# Fitting a nanobody to ribosomal protein bS6

A lone tryptophan sits on a strand of bS6, a protein of the small ribosomal subunit, here from the Terrabacteria group. It belongs to a site made mostly of beta strands, bordered by a helix and loops.

Target sequence: MRKYETVFIVNPDLDDEATEAVVEKILDTINNTKGEVVKADKWGTKKLAYEVQDYKAGYYTVVNFKGEAETVDELERVYRITDTILKFLILKDEE

Starting nanobody: EVQLQESGGGLVQAGGSLRLSCAASGRTSSIAAIGWFRQAPGKEREFVAEITLNGGRTYYADSVKGRFTISRDNAKNTVYLQMNSLKPEDTAVYYCAAETLRRLDFSYWGQGTQVTVSS

A model of the two together, with the target as the first chain:
Amino acid sequence: MRKYETVFIVNPDLDDEATEAVVEKILDTINNTKGEVVKADKWGTKKLAYEVQDYKAGYYTVVNFKGEAETVDELERVYRITDTILKFLILKDEE
Amino acid sequence: EVQLQESGGGLVQAGGSLRLSCAASGRTSSIAAIGWFRQAPGKEREFVAEITLNGGRTYYADSVKGRFTISRDNAKNTVYLQMNSLKPEDTAVYYCAAETLRRLDFSYWGQGTQVTVSS
Repeated sequence: MRKYETVFIVNPDLDDEATEAVVEKILDTINNTKGEVVKADKWGTKKLAYEVQDYKAGYYTVVNFKGEAETVDELERVYRITDTILKFLILKDEE
Repeated sequence: EVQLQESGGGLVQAGGSLRLSCAASGRTSSIAAIGWFRQAPGKEREFVAEITLNGGRTYYADSVKGRFTISRDNAKNTVYLQMNSLKPEDTAVYYCAAETLRRLDFSYWGQGTQVTVSS
């Protein structure tokens, strides 16, 4: 398994329950694809560096995880189809 | 430390095209995405486009959607901005910038390249 870090930014207009449901969906995606969530840090609502989908802020969550290529591929797919996620980034930990 | 070097700017007539390049060097393993911002005289810097280095997902400002295309060549640590159907309002200094996951903003910036679109 390789180490990864991902950040995803959720639509800030969601209430706490809807936001948590999105976060759990992402964590479940990692765990269900032979991955292992190491740490999930909810940073809360922060200003975006640029406007995305007419939003100037979003709810940030940063996840450190271990996984396989299939873990990252499915995570990318789920991110792309989850309308409440405004933006996401994935970084391989090459160390 | 990461260094970014832009190239490809210049003077072009309205309706023309330019391709900008952003070459990254140094400790590039921390870079999650590279984007382009621009600043016209007397205006605030504005976002243009961004591409993630893992997965190649792109984000565009509404003002350039359909006209500009951002792309990457990870083997060369280089990101490109293809600018088509240029308008005088696209005139600006264009900066590439690198986003890392350890900050909520762009951590590394190039020196900028001038793009001038004449009518």

Every structure and change in binding described here was computed, and none was checked by measurement. Numbering runs sequentially along each chain, without an antibody scheme. Each candidate was made from the incumbent, the best design up to that point, and all mutations were in the binder.

## Candidate 1: p.Arg57Thr/p.Glu99Phe

In CDR2, Arg57 rested on target Phe88, near the like-charged Arg80. In CDR3, Glu99 formed a salt bridge with target Lys87 and touched Leu89. The predicted outcome against the incumbent was a loss.

Thr57 hydrogen-bonded to target Arg80 and Phe99 kept the Leu89 contact. However, the salt bridge, the Phe88 contact and binder Asn54's hydrogen bond to target Glu76 disappeared, perhaps outweighing the relief of repulsion.

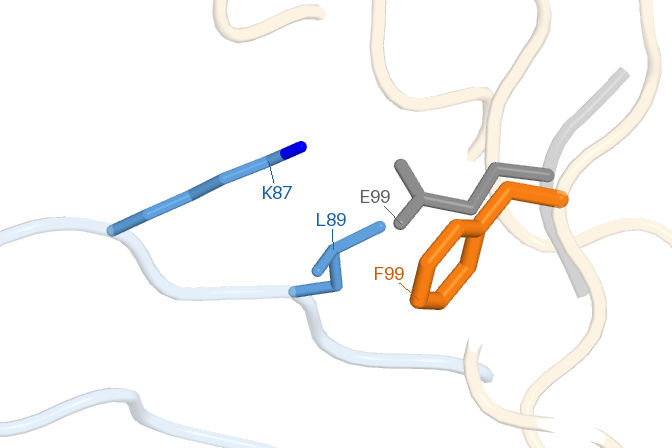
The p.Glu99Phe mutation beside target Lys87 and Leu89, with the old side chain gray, the new one orange and target residues blue. The close-ups each come from a single predicted structure, whose polar contacts are dashed; the text goes by what most predictions agree on, which may be fewer bonds.

## Candidate 2: p.Ala32Trp/p.Gly55Asn

Ala32 in CDR1 lay against target Leu89, while Gly55 in CDR2 made a backbone hydrogen bond to target Arg80. Here's what the pair did: it lowered predicted affinity sharply.

No reliable pose emerged. Tryptophan may have been too bulky for an alanine's space, though its effect was not isolated.

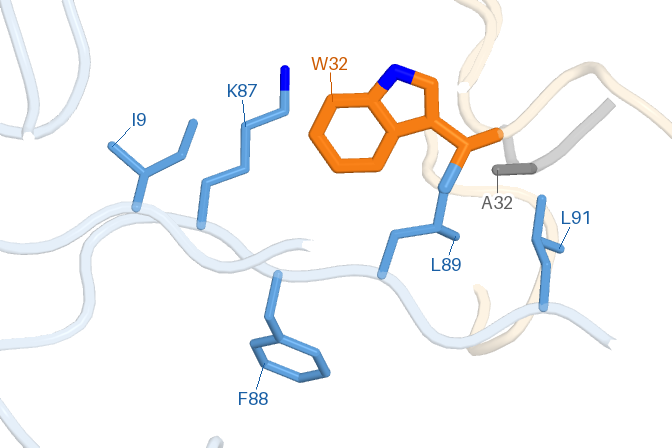
The p.Ala32Trp mutation near target Ile9, Leu89 and Leu91.

## Candidate 3: p.Glu50Trp/p.Asn54Phe

In CDR2, Glu50 hydrogen-bonded to target Tyr50 and paired with Lys87. Asn54 hydrogen-bonded to target Glu76 and touched Ile90. In the model, this binder badly underperformed the incumbent.

Its placement was uncertain. Tryptophan cannot replace a carboxylate in a salt bridge, and either new ring could have crowded the interface.

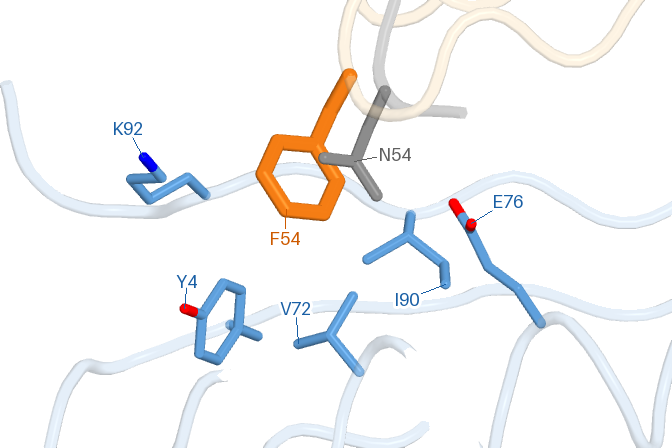
The p.Asn54Phe mutation near target Tyr4, Glu76 and Ile90.

## Candidate 4: p.Asn54Met/p.Glu99Asp

Asn54 met target Glu76 and Ile90, and Glu99 met target Lys87 and Leu89. Benchmarked against the incumbent, the variant ranked far lower for predicted binding.

Met54 reached target Tyr4, Ile90 and Leu91, but the shorter Asp99 lost the salt bridge and only grazed Leu89. Binder Leu101 also left target Glu5, Val7 and Leu89, suggesting a costly shift of CDR3.

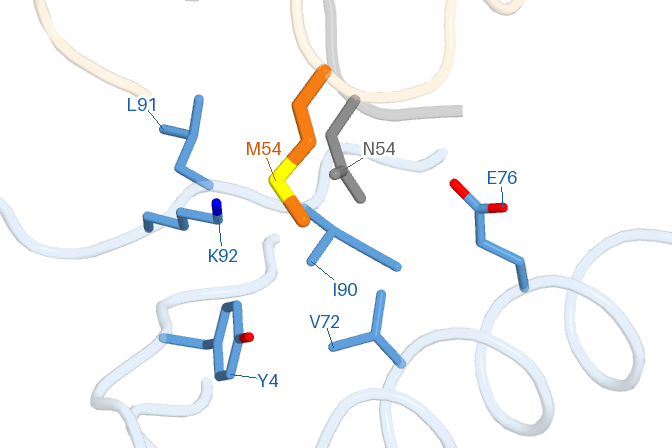
The p.Asn54Met mutation near target Tyr4, Ile90 and Leu91.

## Candidate 5: p.Thr52Ser/p.Arg57Trp/p.Tyr59Asp/p.Phe106Asp

Thr52 brushed target Phe88 and Leu89, and Arg57 leaned on Phe88. Tyr59 touched target Tyr50 and Lys87 and hydrogen-bonded to the Phe88 backbone, while Phe106 covered target Ala49 and Tyr50. With these mutations, computed affinity fell steeply.

The complex could not be modelled confidently. Trading two aromatic rings for small acids plausibly stripped away useful packing.

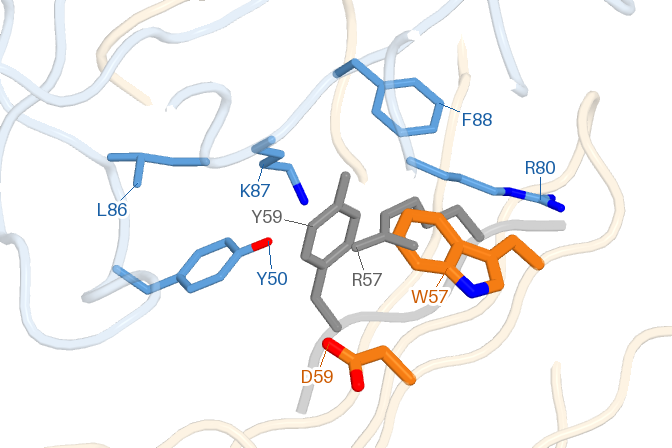
The p.Arg57Trp/p.Tyr59Asp mutations near target Tyr50, Arg80, Lys87 and Phe88.

## Candidate 6: p.Ser29Tyr/p.Glu50Asp/p.Glu99Val/p.Asp105Ala

Ser29 skimmed target Leu91 and Lys92, and Asp105 skimmed target Ala49. Both glutamates formed salt bridges with target Lys87. The predicted result was a heavy loss.

No dependable pose was found. Shortening one acid and removing the other may have left that lysine without a partner.

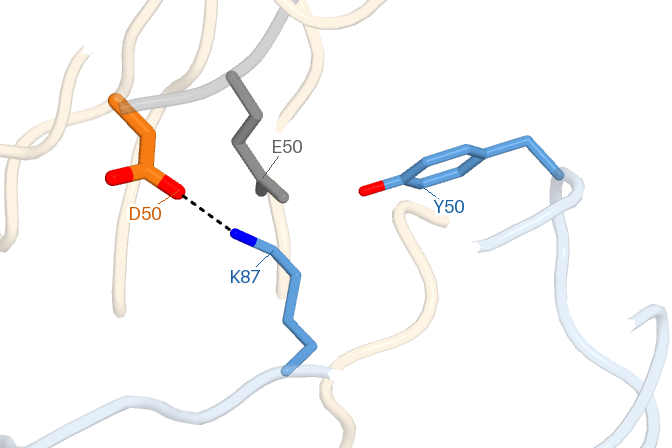
The p.Glu50Asp mutation beside target Tyr50 and Lys87.

## Candidate 7: p.Leu104Arg/p.Phe106Arg

In CDR3, Leu104 nestled against target Trp43, Lys46 and Tyr60, and Phe106 against target Ala49 and Tyr50. The two arginines cut expected affinity drastically.

The binder had no convincing position. Burying charges on this largely aromatic surface, near a target lysine, was probably unfavorable.

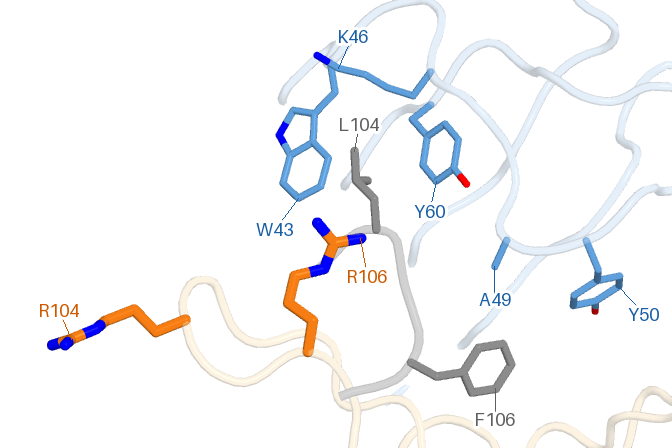
The p.Leu104Arg/p.Phe106Arg mutations, laid onto the incumbent's pose, near target Trp43, Lys46, Tyr50 and Tyr60.

## Candidate 8: p.Ile31Met/p.Asn54Lys/p.Tyr59Phe/p.Leu104Ile

Ile31 grazed target Leu91, Asn54 and Tyr59 hydrogen-bonded to target Glu76 and Phe88 respectively, and Leu104 sat by target Trp43. This binder was predicted to underperform the incumbent.

Met31 and Ile104 kept their predecessors' contacts. Lys54 touched target Val72 and Ile90 without pairing with Glu76, and Phe59 lacked the hydroxyl to bond with Phe88. Those missing bonds may have contributed.

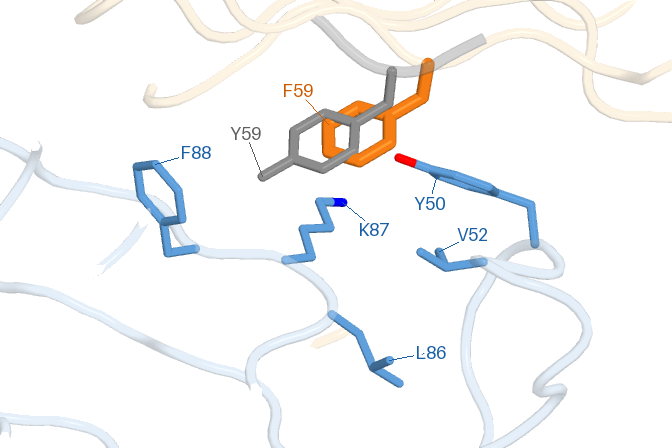
The p.Tyr59Phe mutation near target Tyr50, Lys87 and Phe88.

## Candidate 9: p.Asn54Asp/p.Gly55Asn/p.Arg57Lys/p.Tyr59Ala

These CDR2 residues engaged target Glu76, Arg80, Phe88 and their neighbors. Set against the incumbent, the variant ranked far lower for modelled binding.

Its pose remained unresolved. Asp54 may have repelled target Glu76, Lys57 retained a positive charge where target Arg80 had been close, and Ala59 gave up both ring and hydroxyl.

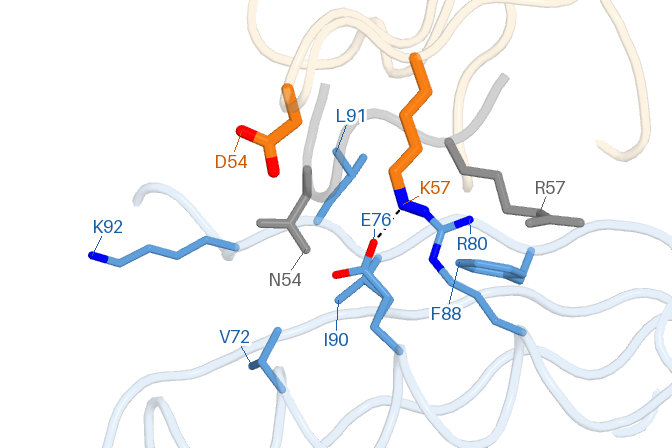
The p.Asn54Asp/p.Arg57Lys mutations near target Glu76, Arg80 and Phe88.

## Candidate 10: p.Leu101Lys/p.Phe106Val

Leu101 spanned target Glu5, Val7, Leu89 and Leu91, while Phe106 touched target Ala49 and Tyr50. As a result of these mutations, predicted affinity plunged.

There was no trustworthy pose. Despite the nearby glutamate, lysine probably suited the greasy strand surface poorly, and valine offered less reach than phenylalanine.

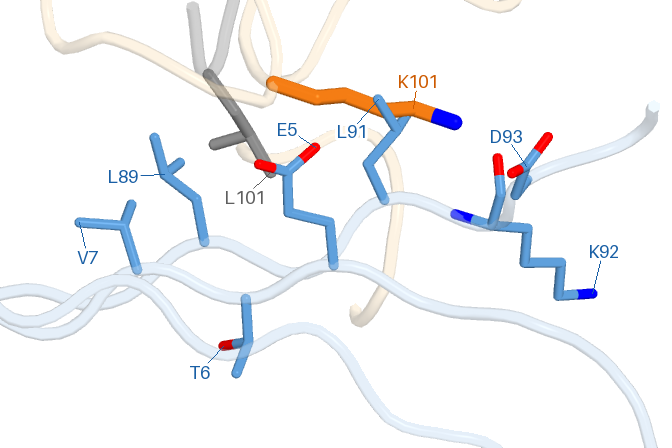
The p.Leu101Lys mutation, laid onto the incumbent's pose, near target Glu5, Val7, Leu89 and Leu91.

## Candidate 11: p.Asn54Leu/p.Arg57Val

Asn54 touched target Ile90 and bonded to Glu76, while Arg57 lay on target Phe88, close to Arg80. The computed outcome was a gain, making this the new incumbent.

Leu54 and Val57 kept the Ile90 and Phe88 contacts, and the like-charge encounter vanished. Nonpolar packing without repulsion apparently outweighed the lost hydrogen bond. Candidate 1 had also removed the arginine, so removal alone was no guarantee.

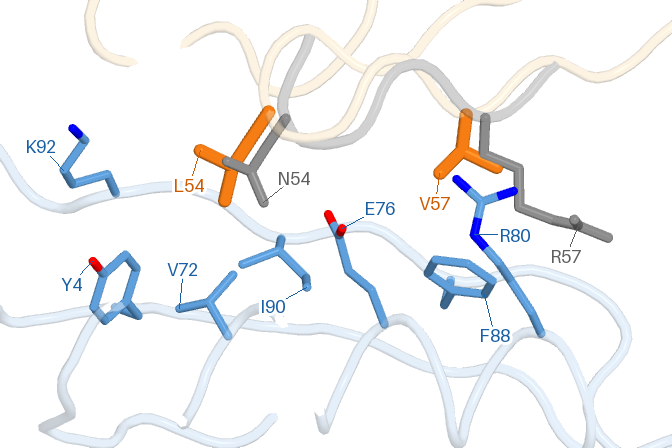
The p.Asn54Leu/p.Arg57Val mutations near target Glu76, Arg80, Phe88 and Ile90.

## Candidate 12: p.Ser29His/p.Leu101Asn

Ser29 brushed target Leu91, and Leu101 now covered target Glu5, Thr6, Val7, Leu89 and Leu91. Here's what this pair did to predicted affinity: it lowered it greatly.

His29 stayed peripheral, and Asn101 held only Leu91. A small polar amide probably left the hydrophobic patch poorly covered.

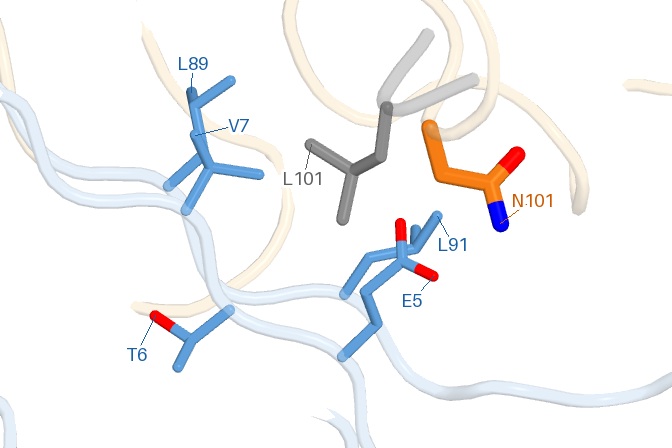
The p.Leu101Asn mutation near target Val7, Leu89 and Leu91.

## Candidate 13: p.Leu54Trp/p.Leu101Arg/p.Leu104Phe/p.Phe106Val

Leu54 touched target Ile90, Leu101 the patch around target Val7, and Phe106 target Ala49 and Tyr50. Leu104 met target Val7, Trp43, Tyr60 and Val62. This binder fell far short of the incumbent in the predictions.

No confident arrangement appeared. Another charge at position 101 was a plausible cause, as were the two bulkier rings.

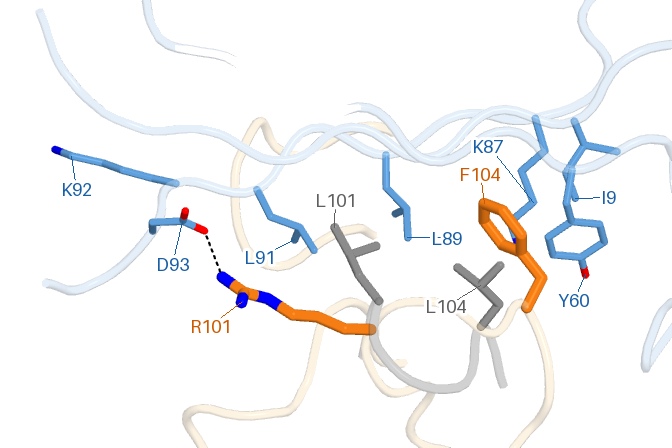
The p.Leu101Arg/p.Leu104Phe mutations near target Tyr60, Leu89 and Leu91.

## Candidate 14: p.Ala33Ser/p.Thr52Ile/p.Glu99Phe/p.Leu101Ile

Ala33 and Thr52 made glancing contact with target Leu89. Glu99 paired with target Lys87, and Leu101 stretched from target Glu5 to Leu91. Benchmarked against the incumbent, the variant ranked higher for predicted binding and replaced it.

Ser33 stayed marginal, Ile52 and Phe99 pressed on target Leu89, and Ile101 shifted toward target Val62. Better nonpolar coverage may have offset the loss of the salt bridge and of binder Tyr59's hydrogen bond. Phe99 had also appeared in candidate 1, so its value may depend on the accompanying mutations.

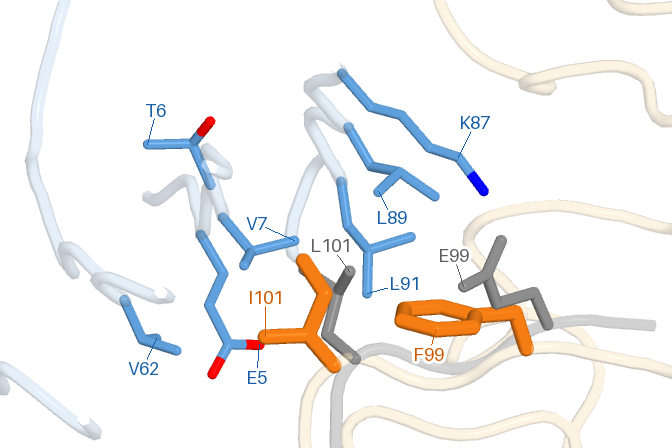
The p.Glu99Phe/p.Leu101Ile mutations near target Val7, Val62, Lys87 and Leu89.

## Candidate 15: p.Gly55Val/p.Ser107Ala

Gly55 by now only skimmed target Glu76, and Ser107 had no lasting target contact. With these mutations, predicted affinity increased, and the variant became the incumbent.

Val55 and binder Val57 settled against target Glu76, while binder Leu54 added target Tyr4 and Leu91. Ala107 still made no steady contact, so a snugger CDR2 was the likelier, though unisolated, explanation.

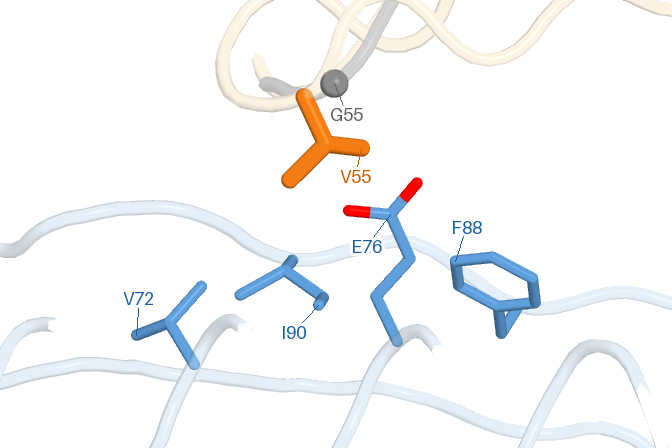
The p.Gly55Val mutation near target Val72, Glu76, Phe88 and Ile90.

## Candidate 16: p.Ser29Gly/p.Leu104Val

Ser29 touched target Glu94, and Leu104 met target Val7, Trp43, Lys46, Tyr60 and Val62. The modelled outcome against the incumbent was a loss.

Gly29 left Glu94, and Val104 kept only Val7 and Tyr60, suggesting valine was too short. Binder Tyr59 also lost its Lys87 contact and the Phe88 hydrogen bond it had regained.

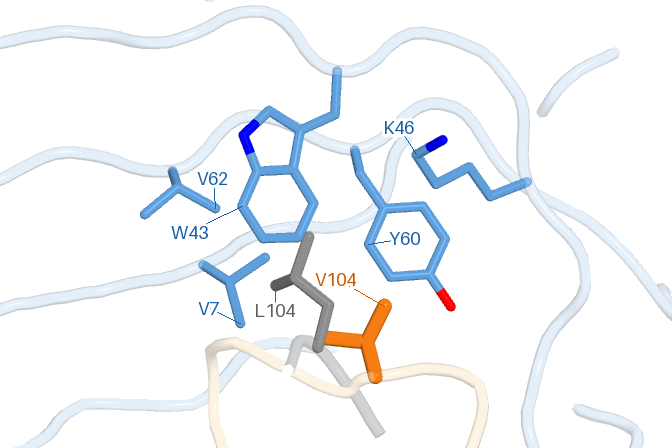
The p.Leu104Val mutation near target Val7, Trp43, Tyr60 and Val62.

## What bS6 wants from a binder

Candidate 15 was best overall, carrying the mutations of candidates 11, 14 and 15. Its predicted binding was far better than the starting design's, with a confidently modelled interface.

Final sequence: EVQLQESGGGLVQAGGSLRLSCAASGRTSSIASIGWFRQAPGKEREFVAEIILLVGVTYYADSVKGRFTISRDNAKNTVYLQMNSLKPEDTAVYYCAAFTIRRLDFAYWGQGTQVTVSS

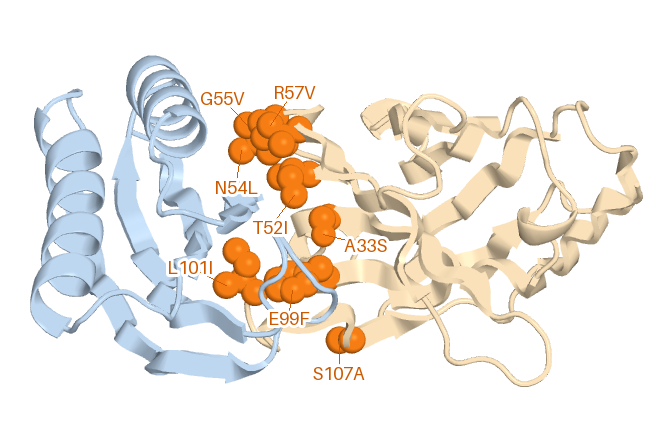
The final complex, with the target pale blue, the binder pale orange and side chains that differ from the start as orange spheres.

The predictions favor nonpolar coverage of the target's strands. In CDR3, that means leucine or isoleucine at 101 over target Val7, and a leucine's reach at 104 toward target Trp43 and Tyr60. Binder Ala32, Ile52 and Phe99 surround target Leu89, while Phe106 covers target Ala49 and Tyr50. In CDR2, Leu54, Val55 and Val57 supply compact hydrophobic side chains along target Ile90, Glu76 and Phe88.

They also favor keeping two polar anchors: binder Glu50, paired with target Lys87 and Tyr50, and binder Tyr59, bonded to the target's Phe88 backbone. They disfavor charged or polar residues at binder positions 101, 104 and 106, large rings at 32, 50 and 54, and positive charge near target Arg80. Because every candidate combined mutations, these preferences remain inferences.